Nanobody variants against a Clostridium Se/S carrier-like protein

The target was a putative Se/S carrier protein-like domain-containing protein from Clostridium.

Target sequence: MKFKYLVVLVSNNHSTLLYKNLLRKGCEIDLISAPSNISRGCAKAIRFNESDTAIVVQEIKNNKIIVKGIYRIVNENNSISYVPV

Starting nanobody, numbered sequentially like the target: QLQLVESGGGLVQAGGSMRLSCAASGSFPILYLGWHRQAPGKQRELVAAIVFKYISYDDSVKGRFTISRDNTKNTVYLQMNSLKVEDTAVYYCARDELRRLMIQEYWGQGTQVTVSS

Predicted structure:
């Protein structure tokens, strides 16, 4: 499993901004709908690799992005769960 | 409210070892723990960091320095071995926390490390 982390964003503007900035930095990322068991509604989330954690945190800080949560993606017993970091 | 307290600096001869500590009061999800240093006339540079569970080092200290944390004491350490004169700098600990949906950055006041030949 290549993506180890998930960040759930508050707004589409912030998710688009973070996504674009991370792509410019060369991060391998995925923009998805936030899992329903983590966020009610239509929130967006970005999945990212363990090696990109520092870049992701820095870009969130630099752009004052409002974050609902950051989670580790845990795959056990063929079940995916999300654990707050 | 959050205070970072660095300790462990001082004078040491080249080839020696030293351990820095950084303790914090309070508790929030910790996203980043790092050691930075600033040598006279130079810009502050990253030395070592823990981001979530991922550890990274600047190439100049790889194999000589070790960053670690004690979650029960809310403390991060930097073990510095095989010290060189060029390691002389003020060492700062830094910490990022998720508070009120925002990442908050905190810095210590710094501790001087002087390596004599």
């Amino acid at each position: 499993m290549k993506f180890k982390y998930l960040v759930v964003l508050v707004s589409n503007n912030h998710s688009t901004l973070l996504y674009k900035n991370l792509l410019r930095k060369g991060c391998e990322i995925d923009l998805i709908s936030a899992p329903s068991n983590i966020s009610r509604g239509c929130a967006k989330a970005i999945r990212f690799n363990e090696s990109d954690t520092a870049i992701v945190v820095q870009e969130i800080k630099n752009n004052k992005i409002i974050v609902k949560g950051i989670y580790r993606i845990v795959n056990e017993n063929n079940s995916i769960s999300y654990v707050p970091v | 409210q959050l205070q970072l307290v660095e300790s462990g600096g001082g004078l040491v001869q080249a080839g020696g070892s030293m351990r820095l500590s950084c303790a914090a009061s309070g508790s929030f999800p910790i996203l980043y723990l790092g050691w930075h240093r600033q040598a006279p006339g130079k810009q502050r540079e990253l030395v070592a960091a823990i981001v979530f569970k991922y550890i990274s080092y600047d190439d100049s200290v790889k194999g000589r320095f070790t960053i670690s944390r004690d979650n029960t004491k809310n403390t991060v350490y930097l073990q510095m071995n095989s010290l060189k004169v060029e390691d002389t700098a003020v060492y700062y600990c830094a910490r990022d926390e998720l508070r009120r949906l925002m990442i908050q950055e905190y810095w210590g006041q710094g501790t001087q490390v002087t390596v004599s030949s």

All structures and binding outcomes described here were computed by a model, and none was measured.

1. The first candidate changed the nanobody's lysine 53 to methionine in CDR2, along with methionine 102 to glutamate and isoleucine 103 to tyrosine in CDR3. It was predicted to destabilize the complex severely relative to the starting design, which remained the parent, the best design so far. In the parent, Lys53 sat near the like-charged target Arg72, Met102 touched target Lys64 and Ile66, and Ile103 rested on the target helix at Val57, Ile60 and Lys61. The candidate could not be placed reliably, leaving the cause unresolved.

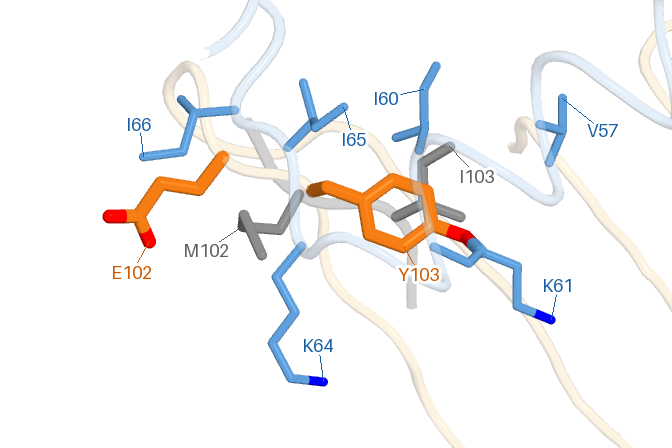
Isoleucine 103 to tyrosine and methionine 102 to glutamate, with old side chains gray, new ones orange, and target residues including Ile60, Lys61 and Ile66 blue. Dashes in these pictures mark polar contacts in a single prediction; a bond that most other predictions lack is treated as absent in the text.

2. Changing valine 51 to threonine and phenylalanine 52 to isoleucine in CDR2 was predicted to diminish binding sharply. The parent's Val51 lay against target Thr53 and Ala54, while its Phe52 reached target Tyr5, Phe48, Thr53, Val57, Ile70 and Val85. No dependable arrangement emerged, but a new hydroxyl or extra branching near the backbone may have suited this largely nonpolar patch poorly.

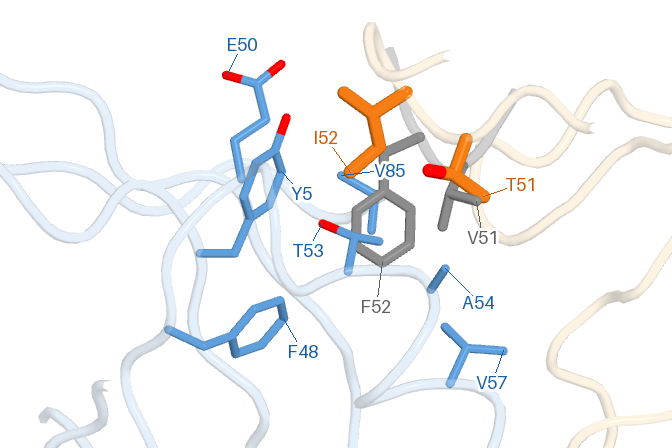
Phenylalanine 52 to isoleucine and valine 51 to threonine, beside target Tyr5, Phe48, Thr53 and Ala54.

3. Phenylalanine 52 to leucine, paired with methionine 102 to arginine, left predicted binding about the same, so the parent stayed. The smaller Leu52 lost target Val57 and Ile70, while Arg102 hydrogen-bonded to the backbone of target Lys64. Elsewhere, binder Pro29, Leu31 and Val51 gained interactions with target Val85, Val57 and Thr53, respectively, which may have made up for the missing ring.

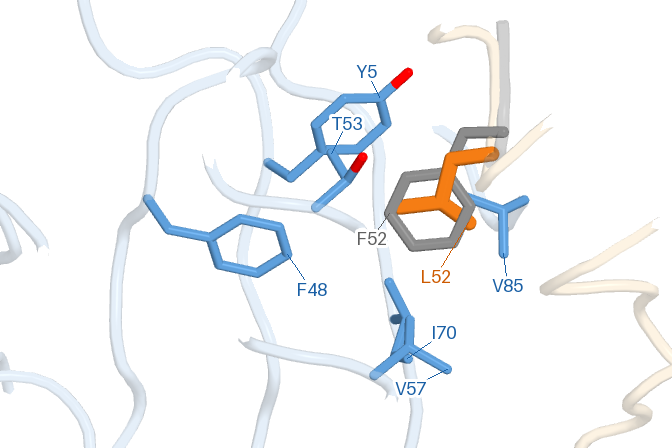
Phenylalanine 52 to leucine, among target Tyr5, Phe48, Val57 and Ile70.

4. This candidate combined leucine 31 to phenylalanine in CDR1 with methionine 102 to phenylalanine and glutamate 105 to tyrosine in CDR3. The trio was predicted to destabilize the complex greatly. In the parent, Leu31 touched target Ile70 and Glu105 formed a salt bridge with target Lys61. Tyrosine could not supply that charge, though the uncertain structure gave no way to separate this from the added bulk.

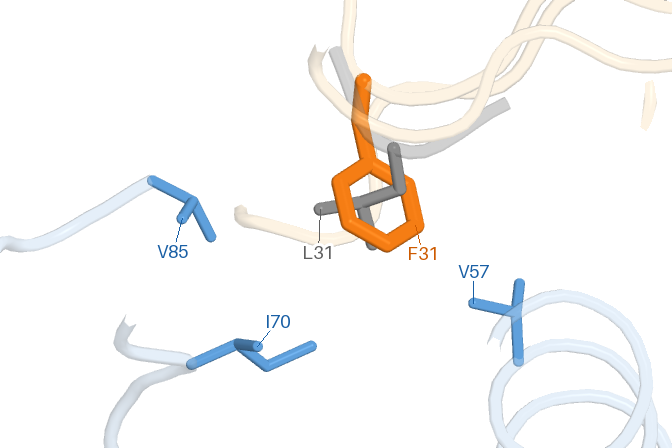
Leucine 31 to phenylalanine, near target Val57, Ile70 and Val85.

5. Together, valine 51 to aspartate and tyrosine 54 to glycine were predicted to diminish binding steeply. The candidate's placement was unreliable, but on the parent's geometry aspartate would have pressed a charge against target Thr53 and Ala54. Glycine also removed the CDR2 side chain that had leaned on target Glu50. Either could have been costly.

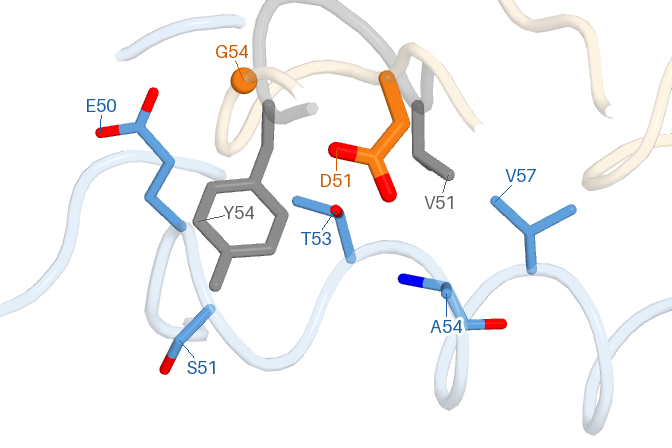
Valine 51 to aspartate and tyrosine 54 to glycine, overlaid on the parent's pose near target Glu50, Thr53 and Ala54.

6. A single edit, valine 51 to leucine, was predicted to boost binding, and this candidate became the parent. Leu51 met the same target residues, Thr53 and Ala54, while binder Tyr54 gained contact and a hydrogen bond with target Tyr5. The benefit may therefore have come from a small adjustment of CDR2.

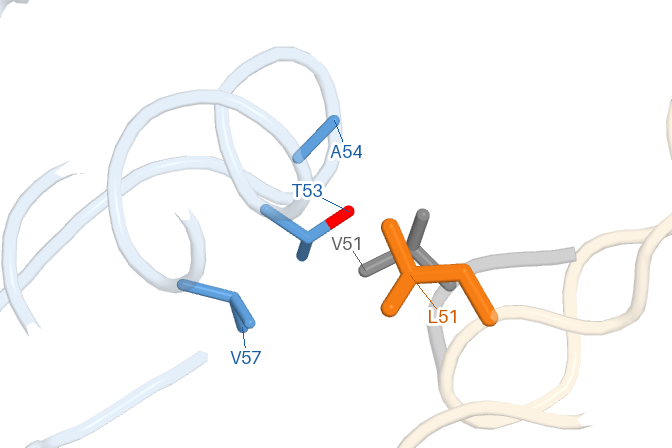
Valine 51 to leucine, beside target Thr53, Ala54 and Val57.

7. Phenylalanine 52 to leucine returned alongside methionine 102 to glycine, a pairing predicted to destabilize the complex badly. The model gave no trustworthy structure. Since Leu52 had been tolerated in candidate 3, suspicion fell on glycine, which had no side chain to offer target Lys64 and Ile66 and may have loosened CDR3.

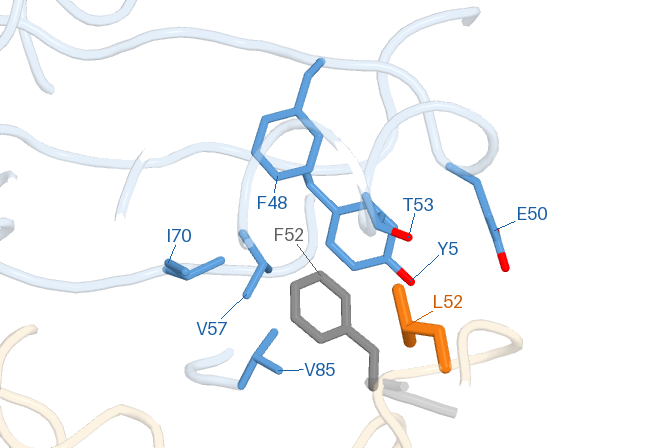
Phenylalanine 52 to leucine, with target Tyr5, Thr53, Val57, Ile70 and Val85.

8. Leucine 31 to isoleucine, phenylalanine 52 to leucine and glutamate 97 to valine were jointly predicted to stabilize the complex, and all were carried forward. Binder position 31 shifted from target Ile70 to Val57, while position 52 let go of both. The nanobody's Lys53 came to rest on target Arg72, and its Tyr54 lost target Tyr5. Position 97 in CDR3 had no lasting contact before or after. These exchanges did not clearly explain the gain.

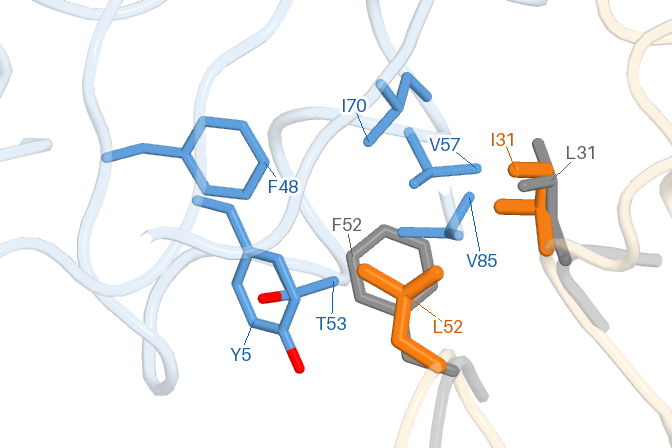
Phenylalanine 52 to leucine and leucine 31 to isoleucine, near target Tyr5, Val57, Ile70 and Val85.

9. Three CDR3 edits, leucine 98 to valine, leucine 101 to tyrosine and glutamate 105 to glutamine, were predicted to diminish binding substantially. The shorter Val98 hardly reached target Val67, although Tyr101 kept the backbone hydrogen bond to that residue and added target Lys68. Neutral Gln105 gave up the salt bridge to target Lys61, and binder Asp96 no longer pressed against that lysine. A looser hold on it was one plausible cause.

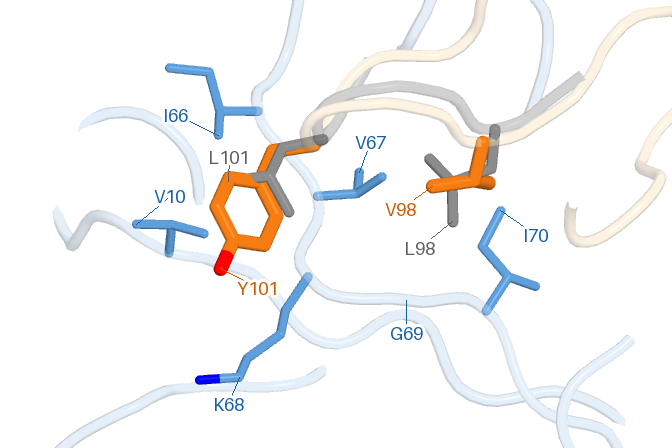
Leucine 101 to tyrosine and leucine 98 to valine, along target Ile66, Val67 and Lys68.

10. Next came isoleucine 31 to tryptophan, isoleucine 103 to asparagine and glutamate 105 to aspartate, predicted to destabilize the complex heavily. With no credible structure, only the parent offered clues. Tryptophan may have crowded target Val57, asparagine brought a polar group toward target Ile60, and the shorter aspartate may have struggled to reach target Lys61.

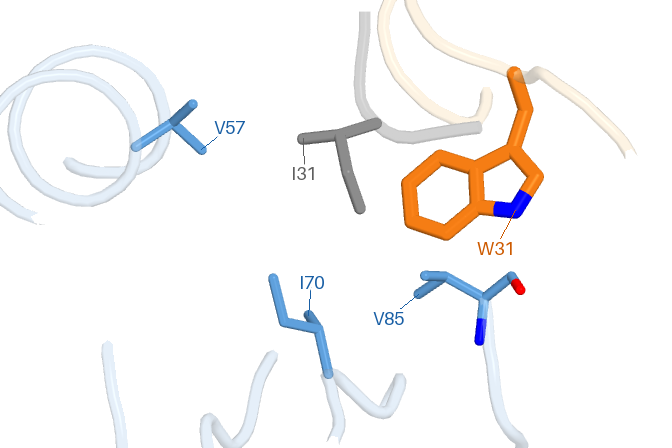
Isoleucine 31 to tryptophan, superimposed on the parent's pose with target Val57, Ile70 and Val85.

11. Converting leucine 52 to tryptophan and leucine 101 to phenylalanine was predicted to diminish binding by a wide margin. Trp52 kept target Tyr5 and Val85 but lost Thr53, and binder Lys53 left target Arg72. Phe101 preserved leucine's contacts and added target Lys68. The large indole may have displaced CDR2, though neither edit was tested alone.

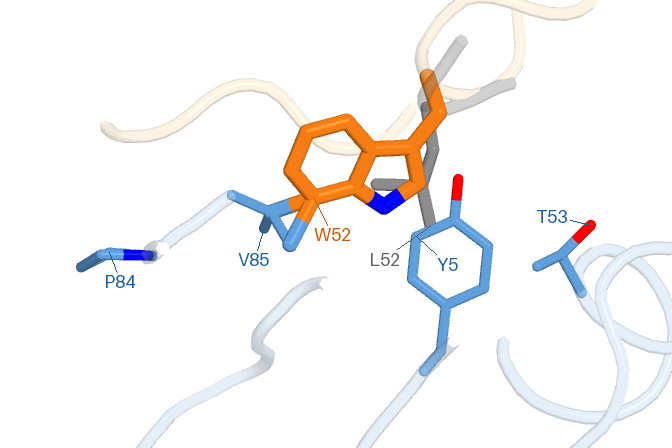
Leucine 52 to tryptophan, beside target Tyr5, Thr53, Pro84 and Val85.

12. On its own, isoleucine 103 to leucine was predicted to destabilize the complex strongly. Both side chains touched target Ile60 and Lys61, and binder Leu51 even gained target Val57, so the contacts did not account for the result. Because the two isomers differ only in branching, this site appeared sensitive to shape as well as hydrophobicity.

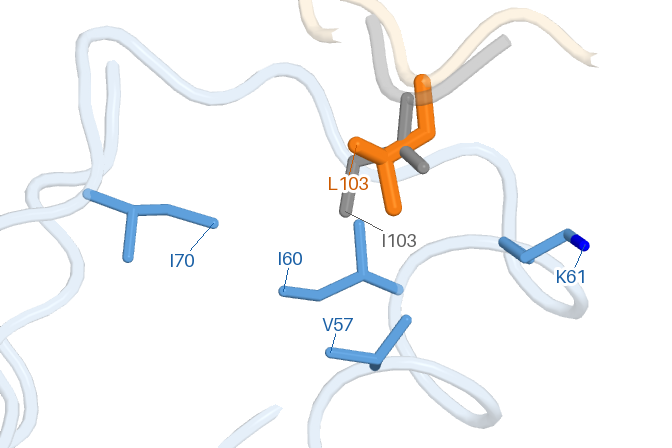
Isoleucine 103 to leucine, with target Val57, Ile60, Lys61 and Ile70.

13. Reverting leucine 51 to valine while changing lysine 53 to glycine was predicted to boost binding, giving a new parent. Val51 added target Val57 and a backbone hydrogen bond to target Thr53. Gly53 only grazed the target, but neighboring Leu52 gained target Phe48 and Ile70, plus a backbone hydrogen bond to Tyr5. Glycine's flexibility, or the removal of a positive charge beside target Arg72, may have let CDR2 settle closer.

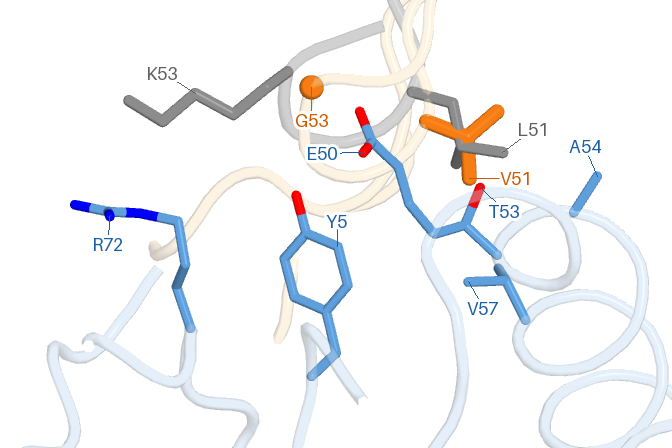
Leucine 51 to valine and lysine 53 to glycine, among target Tyr5, Thr53, Val57 and Arg72.

14. The combination of valine 51 to histidine, tyrosine 54 to proline and leucine 101 to isoleucine was predicted to diminish binding drastically. The edited residues kept their partners and even added some. Elsewhere, however, binder Leu52 lost its hydrogen bond to target Tyr5, while binder Met102 and Ile103 slipped off target Lys64 and Lys61, respectively. This suggested a disturbance of both loops.

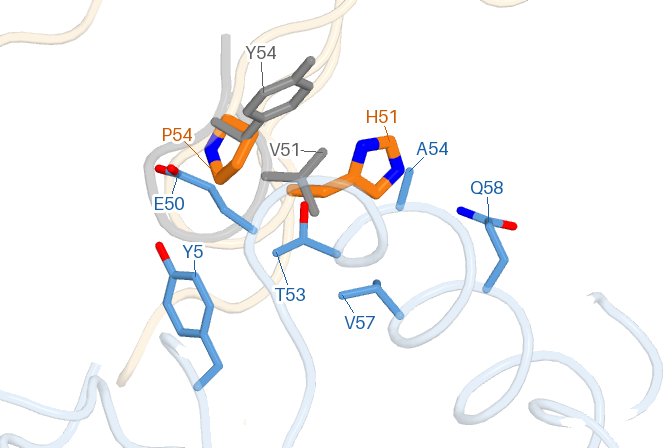
Valine 51 to histidine and tyrosine 54 to proline, near target Tyr5, Glu50, Thr53 and Ala54.

15. Tyrosine 54 to lysine was predicted to leave the complex about as stable as before and was not retained. Lys54 still lay against target Glu50 and also reached Ser51, while binder Val51 lost target Ala54. No salt bridge appeared despite the opposite charges, but the aromatic ring seemed dispensable.

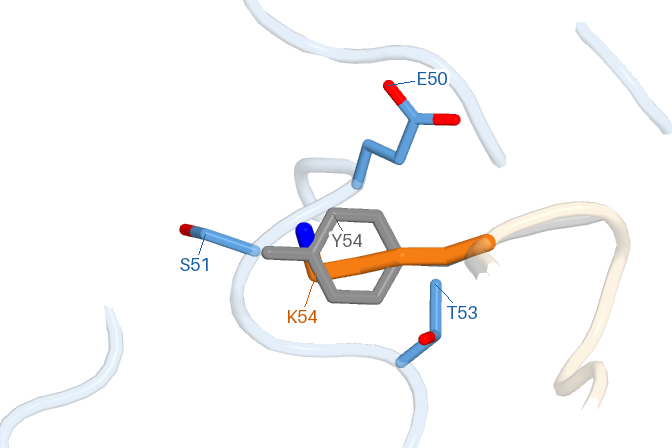
Tyrosine 54 to lysine, beside target Glu50, Ser51 and Thr53.

16. A candidate carrying leucine 52 to valine and aspartate 96 to glutamate was predicted to destabilize the complex severely. Val52 fell short of target Phe48 and Ile70. In CDR3, Glu96 maintained its salt bridge with target Lys61, but binder Glu105 lost its own. The longer acid may have displaced its partner, while valine probably left the nonpolar patch underfilled.

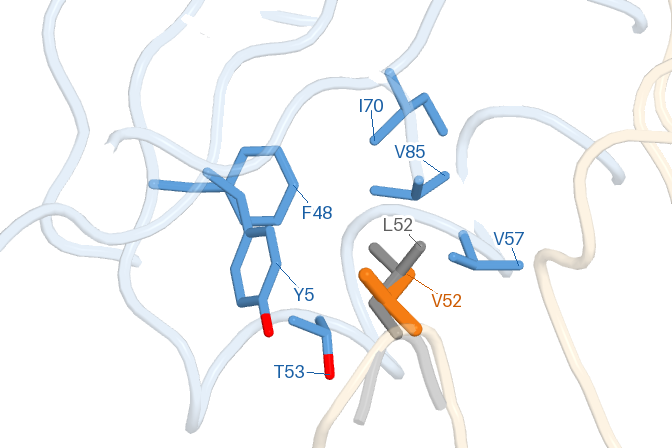
Leucine 52 to valine, among target Tyr5, Phe48, Ile70 and Val85.

17. Leucine 33 to aspartate, tyrosine 54 to arginine and methionine 102 to arginine were together predicted to stabilize the complex, and all were kept. Arg54 lay along target Glu50 and Ser51 and hydrogen-bonded to the latter's backbone, a role suited to arginine's long, donor-rich side chain. Asp33 in CDR1, like the leucine before it, made no persistent contact. Arg102 merely brushed target Lys64 and Ile66, while binder Leu98 gained target Gly69. The new hydrogen bond may have helped, but no edit was isolated.

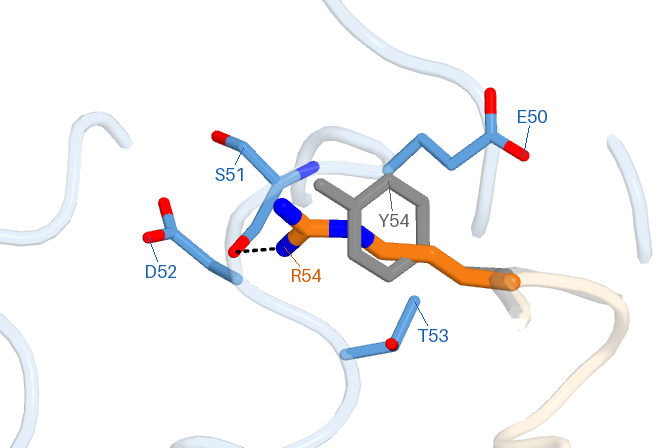
Tyrosine 54 to arginine, with target Glu50, Ser51, Asp52 and Thr53.

Candidate 17 was the best overall, with a confidently modelled interface and predicted binding far better than the start's. It differed from the starting nanobody in carrying Ile31, Asp33, Leu52, Gly53, Arg54, Val97 and Arg102.

Final sequence: QLQLVESGGGLVQAGGSMRLSCAASGSFPIIYDGWHRQAPGKQRELVAAIVLGRISYDDSVKGRFTISRDNTKNTVYLQMNSLKVEDTAVYYCARDVLRRLRIQEYWGQGTQVTVSS

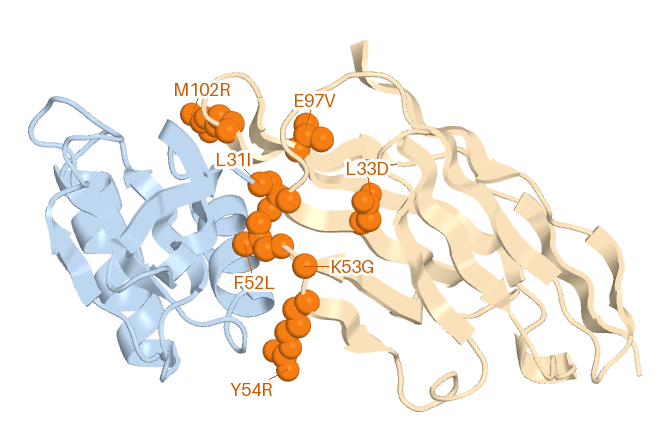
The whole final complex, with the target pale blue, the nanobody pale orange, and side chains that differ from the start as orange spheres.

For this target, the predictions favored medium-sized aliphatic side chains at the center of the interface. Binder Leu52 covered the patch around target Tyr5, Phe48, Ile70 and Val85, where phenylalanine also served, while binder Ile31 and Val51 met the target helix at Val57. Leucine was another option at binder position 51. Beside them, the best combination had glycine at 53 and arginine at 54, the latter reaching the backbone of target Ser51.

In CDR3, the predictions favored two acids, Asp96 and Glu105, around target Lys61, and isoleucine at 103 against target Ile60, where even leucine fared far worse. Binder Leu98 and Leu101 lined the target loop at Val67, with Leu101 pairing backbone to backbone. Position 102 accepted methionine or arginine.

The predictions disfavored candidates with aromatics at binder positions 31 or 101, polar residues at 51, tryptophan, valine or isoleucine at 52, or changes to the acid pair. Those edits always came with others, so they are cautions drawn from combinations, less certain than the preference for isoleucine at 103.